Editing a nanobody against a cupin domain protein

The target, a cupin domain protein from Actinomycetes: MTTWVLSGDDGRNGLTVARIRVVRPASRRPEDQRVHPGRDWFTVLSGTIELLLGEREVLVHEGEAASFSTMTPHAFGARGGPAEVIAVFDPDGERNHVDA

The starting binder, a 122-residue nanobody (VHH): DVQLVESGGGSVQAGGSLRLSCAASGRTSSIDVMAWFRQAPGKEREFVVAISWKDGSTSYADSVKGRFTISVDNAKDTVYLQMNSLKPEDTAVYYCAAEKKGPPFSPPTYYWGLGTQVTVSS

Predicted complex (target, then binder):
């Protein structure tokens, strides 16, 4: 998995935009699923993403997007070859709490 | 580094209750999420529940929803798992876990406890 950060390094909005190249299938092991506060969004530029949400699987194809709560155990990977996505995530939830 | 110590495991009959504790020590200010996993003999490790220390939000596996309740005591850096209406299928070693902070989109890395045995007999 290769990541290019697109939003710059100022971090003032509390959001990061990244382009991600995904080459491996998602791990099916539950301990490889992440849980963290927030919400992620991504759109598929090319290929197909398999998004695992606990025991549920969602295929996200080229031109489609997904948004999900990251408190749900999750992992994602490529299905049938490499995929590329644009993702938006909040790596600093503390800034949002302070501002509100 | 963070150390996690589980306690409260034991044997109980089906329909009974147990309360597990996980005490965190060390650099605990770096922990945002605590979780419980379990592993029955011969099976893969299974997610049970997680809680955010920041906003108290929770996520439960479907198999335990409505029966298990997670809570935190921030003053003691301790997480509790109240397990009610226990079934033989709940028999497992229960592991407390805390996620190390890491780069976004990287695979998770956890601090792990040593585990505590829970046995539910018919």
């Amino acid at each position: 998995m290769t990541t290019w950060v697109l939003s710059g390094d100022d971090g003032r909005n509390g959001l990061t935009v990244a382009r991600i190249r995904v080459v491996r299938p998602a791990s099916r092991r539950p301990e490889d699923q992440r849980v963290h506060p927030g919400r992620d969004w991504f759109t598929v530029l090319s290929g197909t993403i398999e998004l695992l949400l606990g025991e549920r699987e969602v295929l996200v194809h080229e031109g489609e997007a997904a948004s999900f709560s990251t408190m749900t155990p999750h992992a994602f990977g490529a299905r049938g070859g490499p995929a590329e996505v644009i993702a938006v995530f909040d790596p600093d939830g503390e800034r949002n709490h302070v501002d509100a | 580094d963070v150390q996690l110590v589980e306690s409260g495991g034991g044997s109980v009959q089906a329909g009974g209750s147990l309360r597990l504790s996980c005490a965190a020590s060390g650099r605990t200010s770096s922990i945002d999420v605590m979780a419980w996993f379990r592993q029955a003999p011969g099976k893969e490790r299974e997610f049970v529940v997680a809680i955010s220390w920041k906003d108290g939000s929770t996520s439960y596996a479907d198999s335990v929803k409505g029966r298990f309740t997670i809570s935190v005591d921030n003053a003691k850096d301790t997480v509790y798992l109240q397990m009610n209406s226990l079934k033989p299928e709940d028999t497992a070693v229960y592991y407390c876990a805390a996620e190390k902070k890491g780069p976004p989109f990287s695979p998770p890395t956890y601090y792990w406890g040593l585990g505590t045995q829970v046995t539910v007999s018919s």

The site spans the target's stretch from P30 to P37, a loop from M71 to P73, strand residues including A18, I20, A87 and F89, and the region around E94. Numbering runs sequentially along each chain and follows no antibody scheme. Nothing here is measured: structures and binding effects alike are computational predictions.

Every edit is to the binder, whose three variable loops are CDR1, CDR2 and CDR3. Each trial is made on, and compared with, the parent, meaning the best design so far. The starting binder has no reliably modelled position on the target.

Trial 1. Does V33A, in CDR1, strengthen binding to the target?

Result: Yes, predicted binding strengthens. The binder now settles into a defined position, with A33 lightly touching target H36, P37 and M71. Trimming the branched valine to a methyl group may let the loop approach this surface more easily. V33A is carried forward.

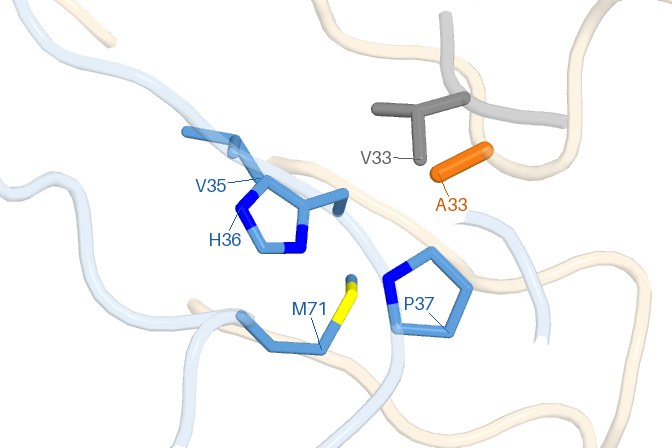
V33A beside target V35, H36, P37 and M71, with the old side chain gray, the new one orange and target residues blue. Here and below, any dashes link polar atoms that lie close in one sampled model; the text counts only contacts that most of the models share.

Trial 2. Is the variant with A33F in CDR1 and S52Y and S59L in CDR2 an improvement over the parent?

Result: No, it is predicted to be a large step backward, with no dependable bound arrangement. In the parent, all three small residues meet target M71, and S59 hydrogen bonds to its backbone. Leucine cannot make that side-chain bond, and the added bulk may crowd the methionine, but no single edit can be blamed.

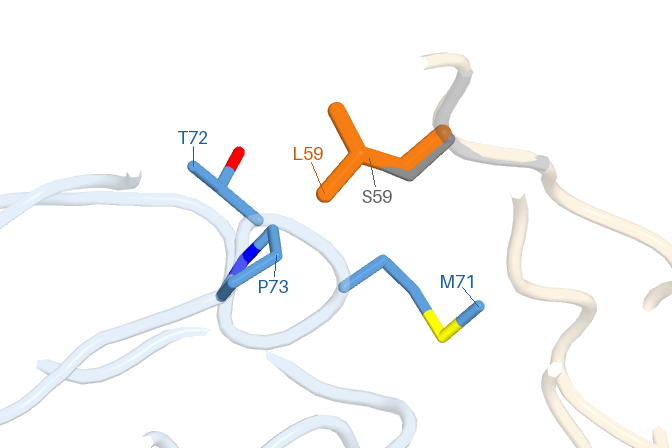
S59L near target M71, T72 and P73, with the variant laid onto the parent's pose.

Trial 3. Does K54I, in CDR2, push affinity up or down?

Result: Neither direction, the prediction suggests. K54 forms a salt bridge with target D92, whereas I54 rests against target P37. A nonpolar contact may make up for the lost charge pair, or neither may matter much. The parent keeps K54.

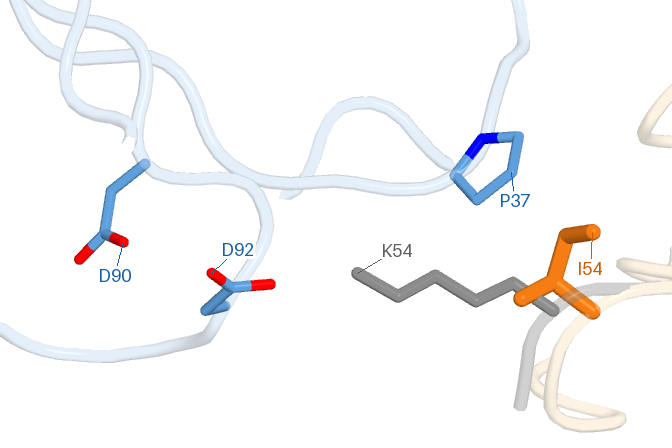
K54I with target P37, D90 and D92.

Trial 4. Is the G102D variant, altered in CDR3, expected to keep, gain or lose binding?

Result: It is expected to lose binding. G102 grazes target R34, so an aspartate might seem a natural partner, yet the variant cannot be placed with confidence. The loop may need glycine's small size or backbone freedom here.

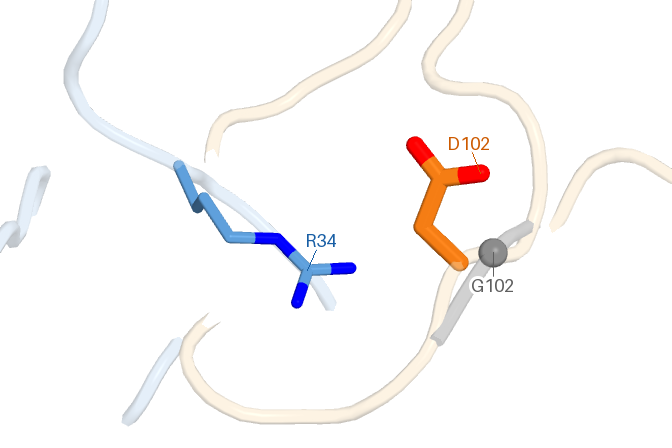
G102D next to target R34.

Trial 5. Would D32F, in CDR1, compromise the binder's hold?

Result: Yes, the hold is predicted to weaken. The binder's D32 lies against target P37, and with phenylalanine the bound position becomes uncertain. Aromatic rings often stack well on proline, but this one may be too large or too nonpolar for the spot.

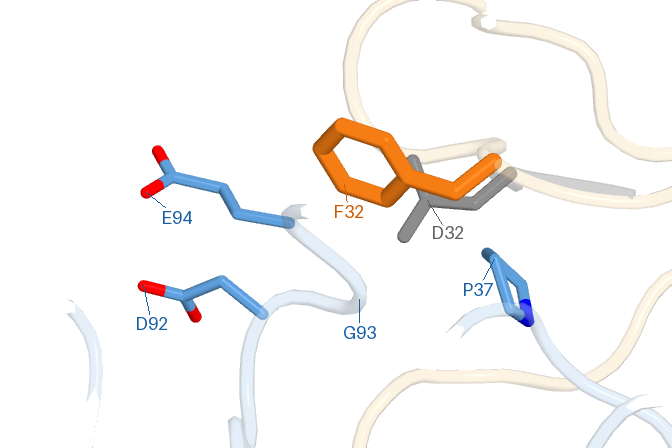
D32F with target P37, D92, G93 and E94.

Trial 6. Does D32E make the binder stickier?

Result: No, it is modelled as less sticky. Glutamate keeps the charge and adds one methylene, yet no clear binding arrangement replaces the parent's, in which aspartate meets target P37. Negative charge alone is apparently not enough in this parent.

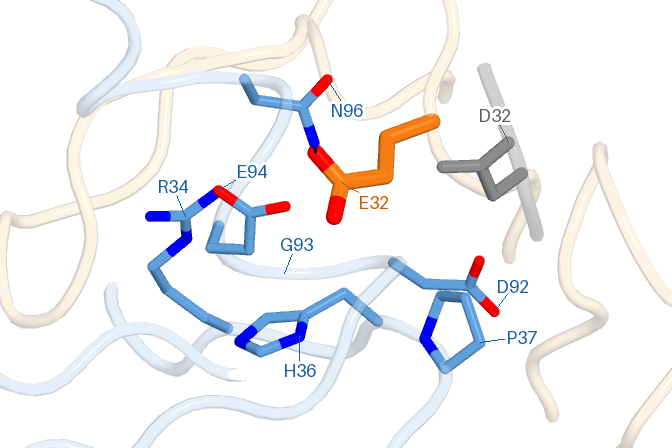
D32E among target R34, H36, P37, D92 and E94.

Trial 7. Does D32S strengthen binding?

Result: No, predicted binding gets weaker. Serine is small and polar, but it too leaves the binder without a settled position. Bulk therefore cannot explain all three losses, and the aspartate's contact with target P37 does not reveal why this parent prefers it.

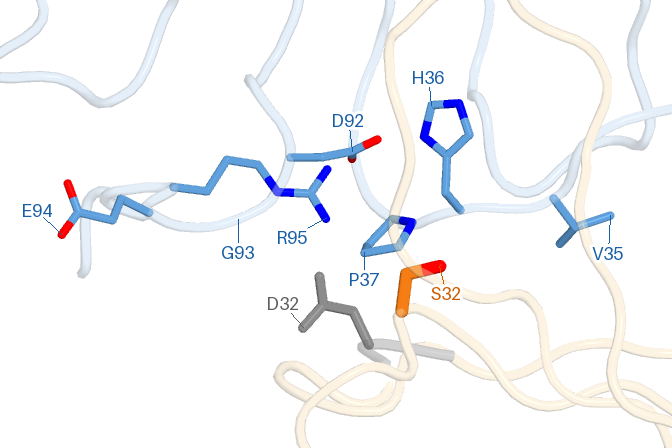
D32S near target V35, H36, P37 and D92 to R95.

Trial 8. Is the variant with D32S and A33F in CDR1 and P103V in CDR3 an improvement?

Result: No, the prediction is a large step backward, with no reliable complex. In the parent, both CDR1 residues touch target P37, and the backbone of P103 hydrogen bonds to target R34. Proline may hold that backbone in shape. D32S is already unfavorable alone, and the shares of the other two edits cannot be separated.

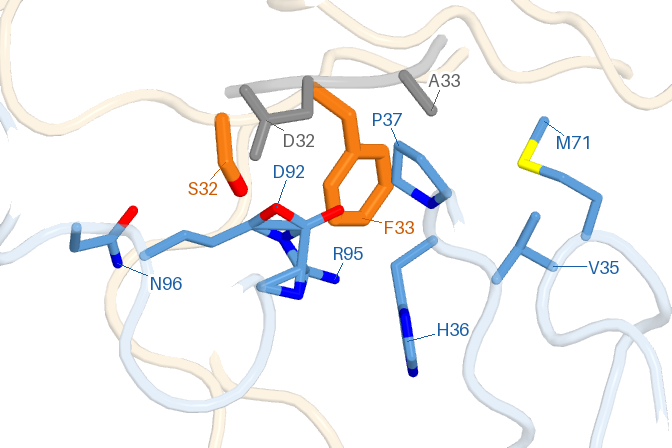
D32S and A33F with target residues including V35, H36, P37 and M71.

Trial 9. Does A50F, in CDR2, move affinity up or down?

Result: Down, by prediction. A50 only brushes target V35 and M71, which could suggest a hydrophobic gap to fill. With phenylalanine, however, the binder finds no convincing position, so the space is probably too tight for a ring.

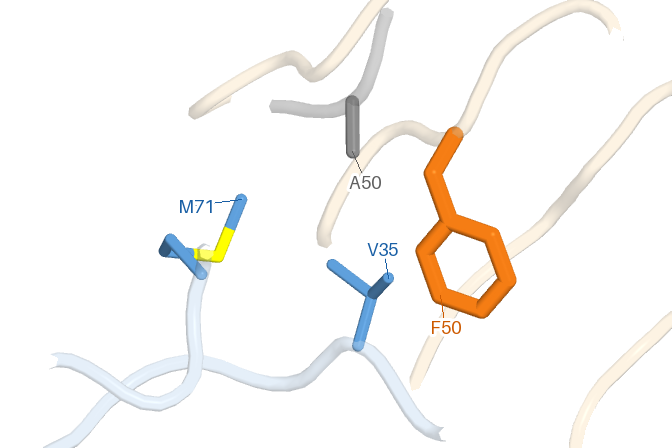
A50F with target V35 and M71.

Trial 10. Is the I51V variant, also in CDR2, expected to keep, gain or lose binding?

Result: It is expected to keep it. Isoleucine and valine both make only glancing contact with target M71, so the missing carbon probably contributes little to the interface. The parent retains I51.

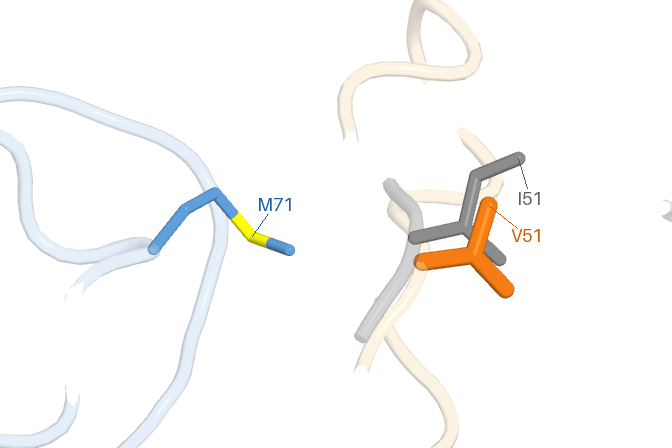
I51V beside target M71.

Trial 11. Would S57R, in CDR2, compromise the hold?

Result: Unlikely; the hold is predicted to tighten. S57 skims target M71, while the longer R57 hydrogen bonds to the backbone of target E94 and lies against E94 and R95. Arginine's reach and hydrogen-bond donors plausibly suit this patch.

The binder also shifts. Its E99 now meets target V35, P104 meets target T16, and F105 trades target F76 for A18, while its F47 leaves target V35. The gain may owe something to this repositioning. S57R is carried forward.

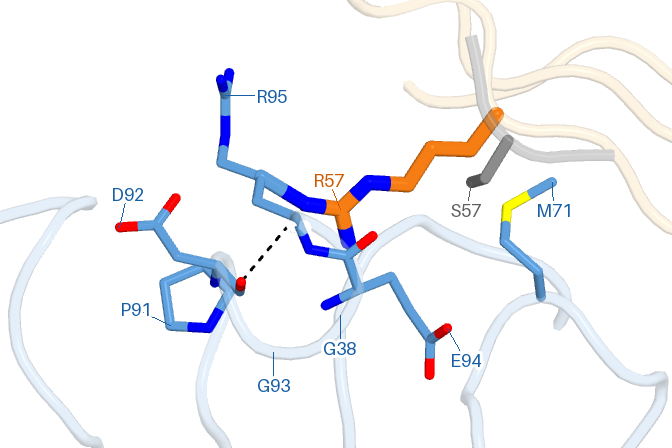
S57R with target M71 and P91 to R95.

Trial 12. Do A33V, R57S and the CDR3 edit E99N together make the binder stickier?

Result: No, it is predicted to be far less sticky. V33 presses more closely on target V35 and H36 than alanine does, but S57 gives up target E94 and R95. N99 keeps a hydrogen bond to the backbone of target V35 while losing the salt bridge to target R34. The binder's P103, P104 and F105 also lose contacts. With two favorable edits undone at once, the cost of E99N itself is unknown.

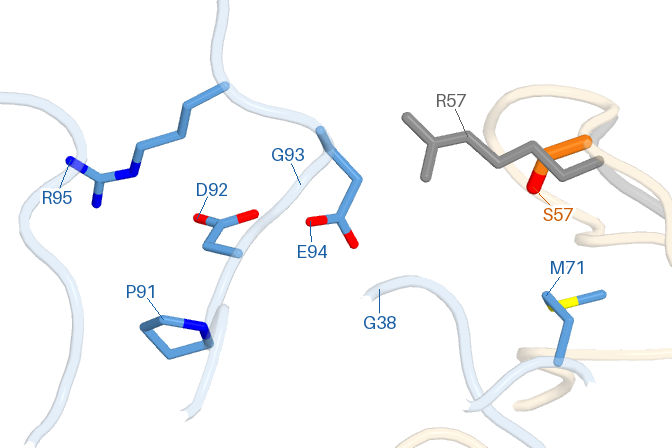
R57S with target M71 and P91 to R95.

Trial 13. Does F105L, in CDR3, strengthen binding?

Result: No, computed binding gets weaker. F105 sits against target A18, I20, A87, V88 and F89, a hydrophobic strand surface. Leucine reaches only target F76 and F89, and the binder's P104 loses target T16. New contacts from the binder's F37 and A50 do not compensate. The broad ring seems to cover this surface better than a smaller aliphatic group.

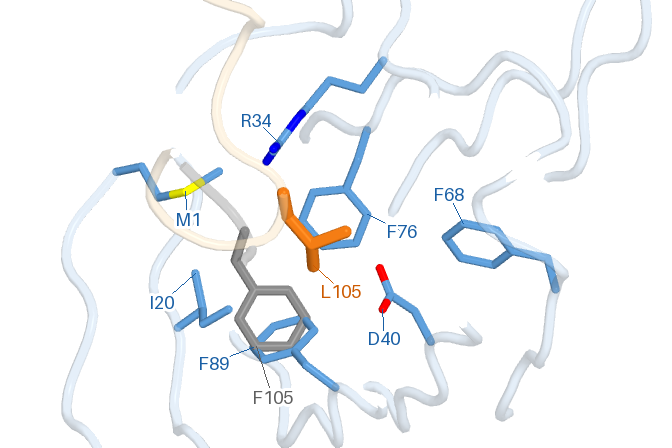
F105L with target residues including I20, D40, F76 and F89.

Trial 14. Is the Y110R variant, altered in CDR3, an improvement over the parent?

Result: Yes, a predicted improvement. Y110 leans on target E31 and hydrogen bonds to the backbone of target Q33, whereas R110 bonds to the backbones of both. Its several donors likely suit these exposed carbonyls, and its charge may suit the acidic surroundings. Elsewhere, the binder's D55 gains a salt bridge with target R95 and A50 meets target V35, though E99 loses its hydrogen bond to that valine. Y110R is carried forward.

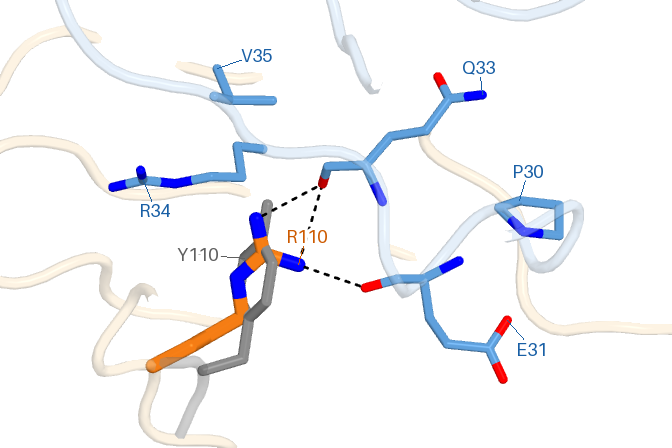
Y110R alongside target P30, E31, Q33, R34 and V35.

Trial 15. Do R57S, E99Q and F105L together push affinity up or down?

Result: Far down in the prediction, and no trustworthy placement remains. In the parent, R57 hydrogen bonds to the backbones of target P91 and G93, E99 pairs with target R34, and F105 covers the hydrophobic strands. Disturbing three separate anchors together probably leaves too little to orient the binder.

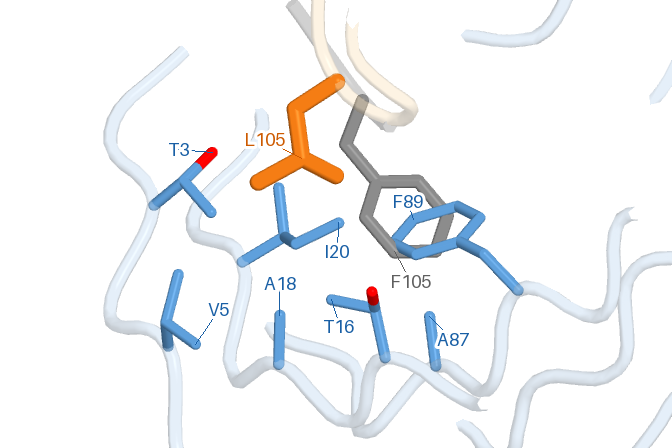
F105L with target T16, A18, I20, A87, F89 and nearby residues.

Trial 16. Is the variant with R57S, F105L and the CDR3 edit S106E expected to keep, gain or lose binding?

Result: It is expected to lose binding. The binder shifts, and neither L105 nor E106 keeps a steady contact, so the hydrophobic patch is vacated and the bond from the S106 backbone to target R34 disappears. S57 just reaches target M71, which the binder's S52 now also meets, and D55 loses its salt bridge with target R95. The effect of S106E is not isolated.

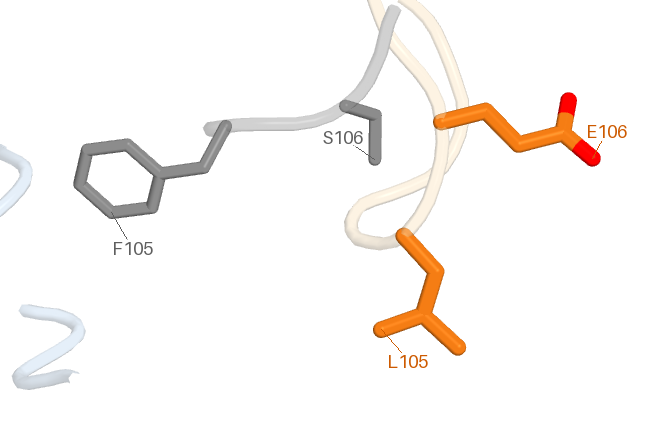
F105L and S106E, with the old binder laid onto the new pose and no target residue close enough to be drawn.

Trial 17. Would E99Q alone compromise the hold?

Result: Yes, severely, according to the prediction. E99 forms a salt bridge with target R34, while the similarly sized but neutral Q99 only brushes target R34, V35 and H36. A new contact between the binder's S52 and target M71 does not offset this. Target R34 appears to need an acidic partner.

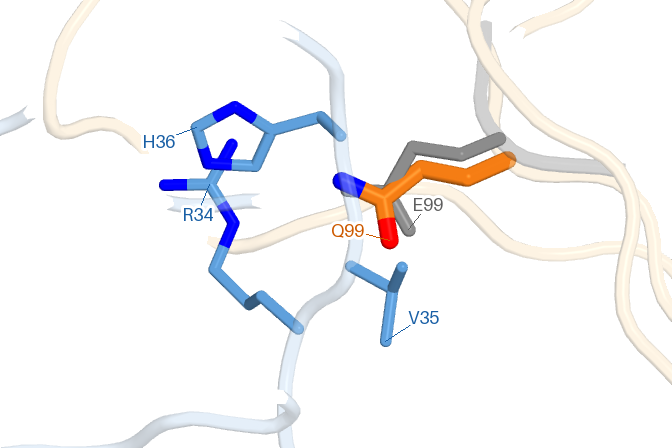
E99Q with target R34, V35 and H36.

Trial 18. Do D32E, K54S and E99Q together make the binder stickier?

Result: Yes, it is predicted to be stickier, although D32E and E99Q each lose ground alone. E32 leaves target P37 to form a salt bridge with target R34 and lie against H36. Q99 rests on target R34 and hydrogen bonds to the backbone of V35. S54 lightly touches target P37, where K54 has no steady contact in this parent. The binder's G102 gains a backbone bond to target R34 and D55 meets target P37, while R57 loses its bond to target P91 and meets M71.

A plausible reading is that E32 takes over as the arginine's acidic partner, freeing position 99 for other contacts. Still, no variant isolates K54S, and D32E alone was tried on an earlier parent, so credit belongs to the set. All three are carried forward.

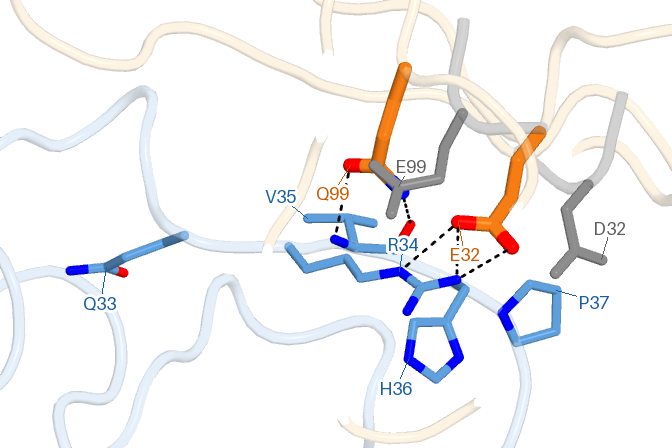
E99Q and D32E with target Q33 to P37.

Trial 19. Does S106P strengthen binding?

Result: No, predicted binding gets much weaker. S106 hydrogen bonds to target R34 through both backbone and side chain, and proline keeps only the backbone bond. The binder's Q99 also loses target R34, P104 loses target T16, and F105 loses target D40. The missing hydroxyl and a stiffer loop may both contribute. The parent stays.

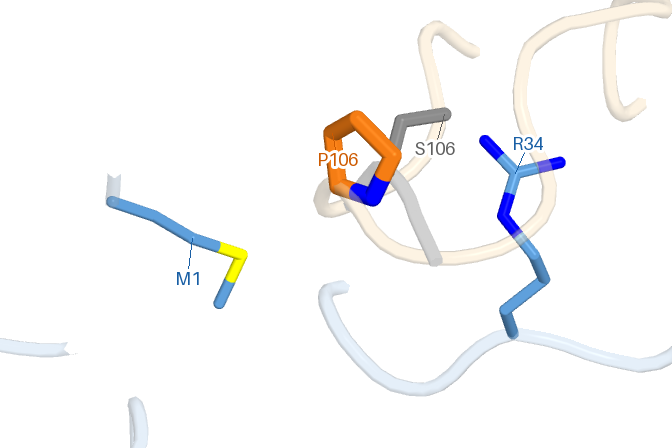
S106P with target M1 and R34.

The best design overall comes from trial 18. It carries D32E, V33A, K54S, S57R, E99Q and Y110R, has a confidently modelled interface, and is predicted to bind far better than the start.

Its sequence: DVQLVESGGGSVQAGGSLRLSCAASGRTSSIEAMAWFRQAPGKEREFVVAISWSDGRTSYADSVKGRFTISVDNAKDTVYLQMNSLKPEDTAVYYCAAQKKGPPFSPPTRYWGLGTQVTVSS

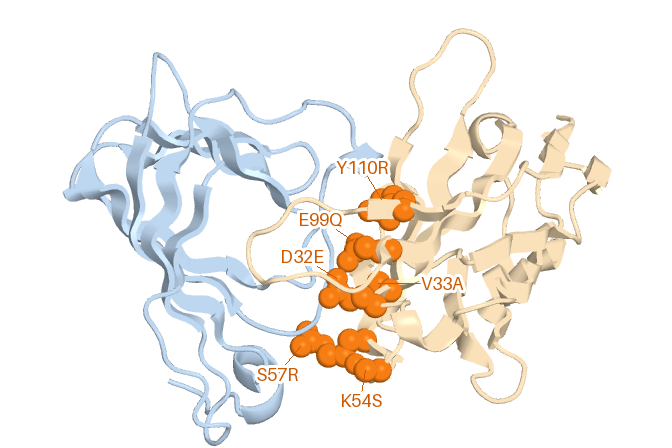
The whole final complex, with the target pale blue, the binder pale orange and side chains that differ from the start as orange spheres.

What does this target want from a binder? The predictions favor surrounding target R34 with an acidic partner and a set of hydrogen bonds. The acid can be glutamate at binder position 99, or at 32 when accompanied by Q99 and S54. The backbones of the binder's G102, P103 and S106, along with the S106 hydroxyl, supply the bonds. They also favor an aromatic F105 on the target's hydrophobic strands, arginine at 110 for the backbone of target E31 and Q33, and arginine at 57 to reach toward target E94.

Near target V35, P37 and M71, the favored binder residues are small: alanine at 33 and 50 and, on evidence from combined edits only, serine at 52 and 59. Positions 51 and 54 tolerate the edits tried. The predictions argue against crowding that surface with rings, shrinking F105, putting aspartate at 102 or proline at 106, changing position 32 on its own, and removing the acidic partner of target R34 without supplying another.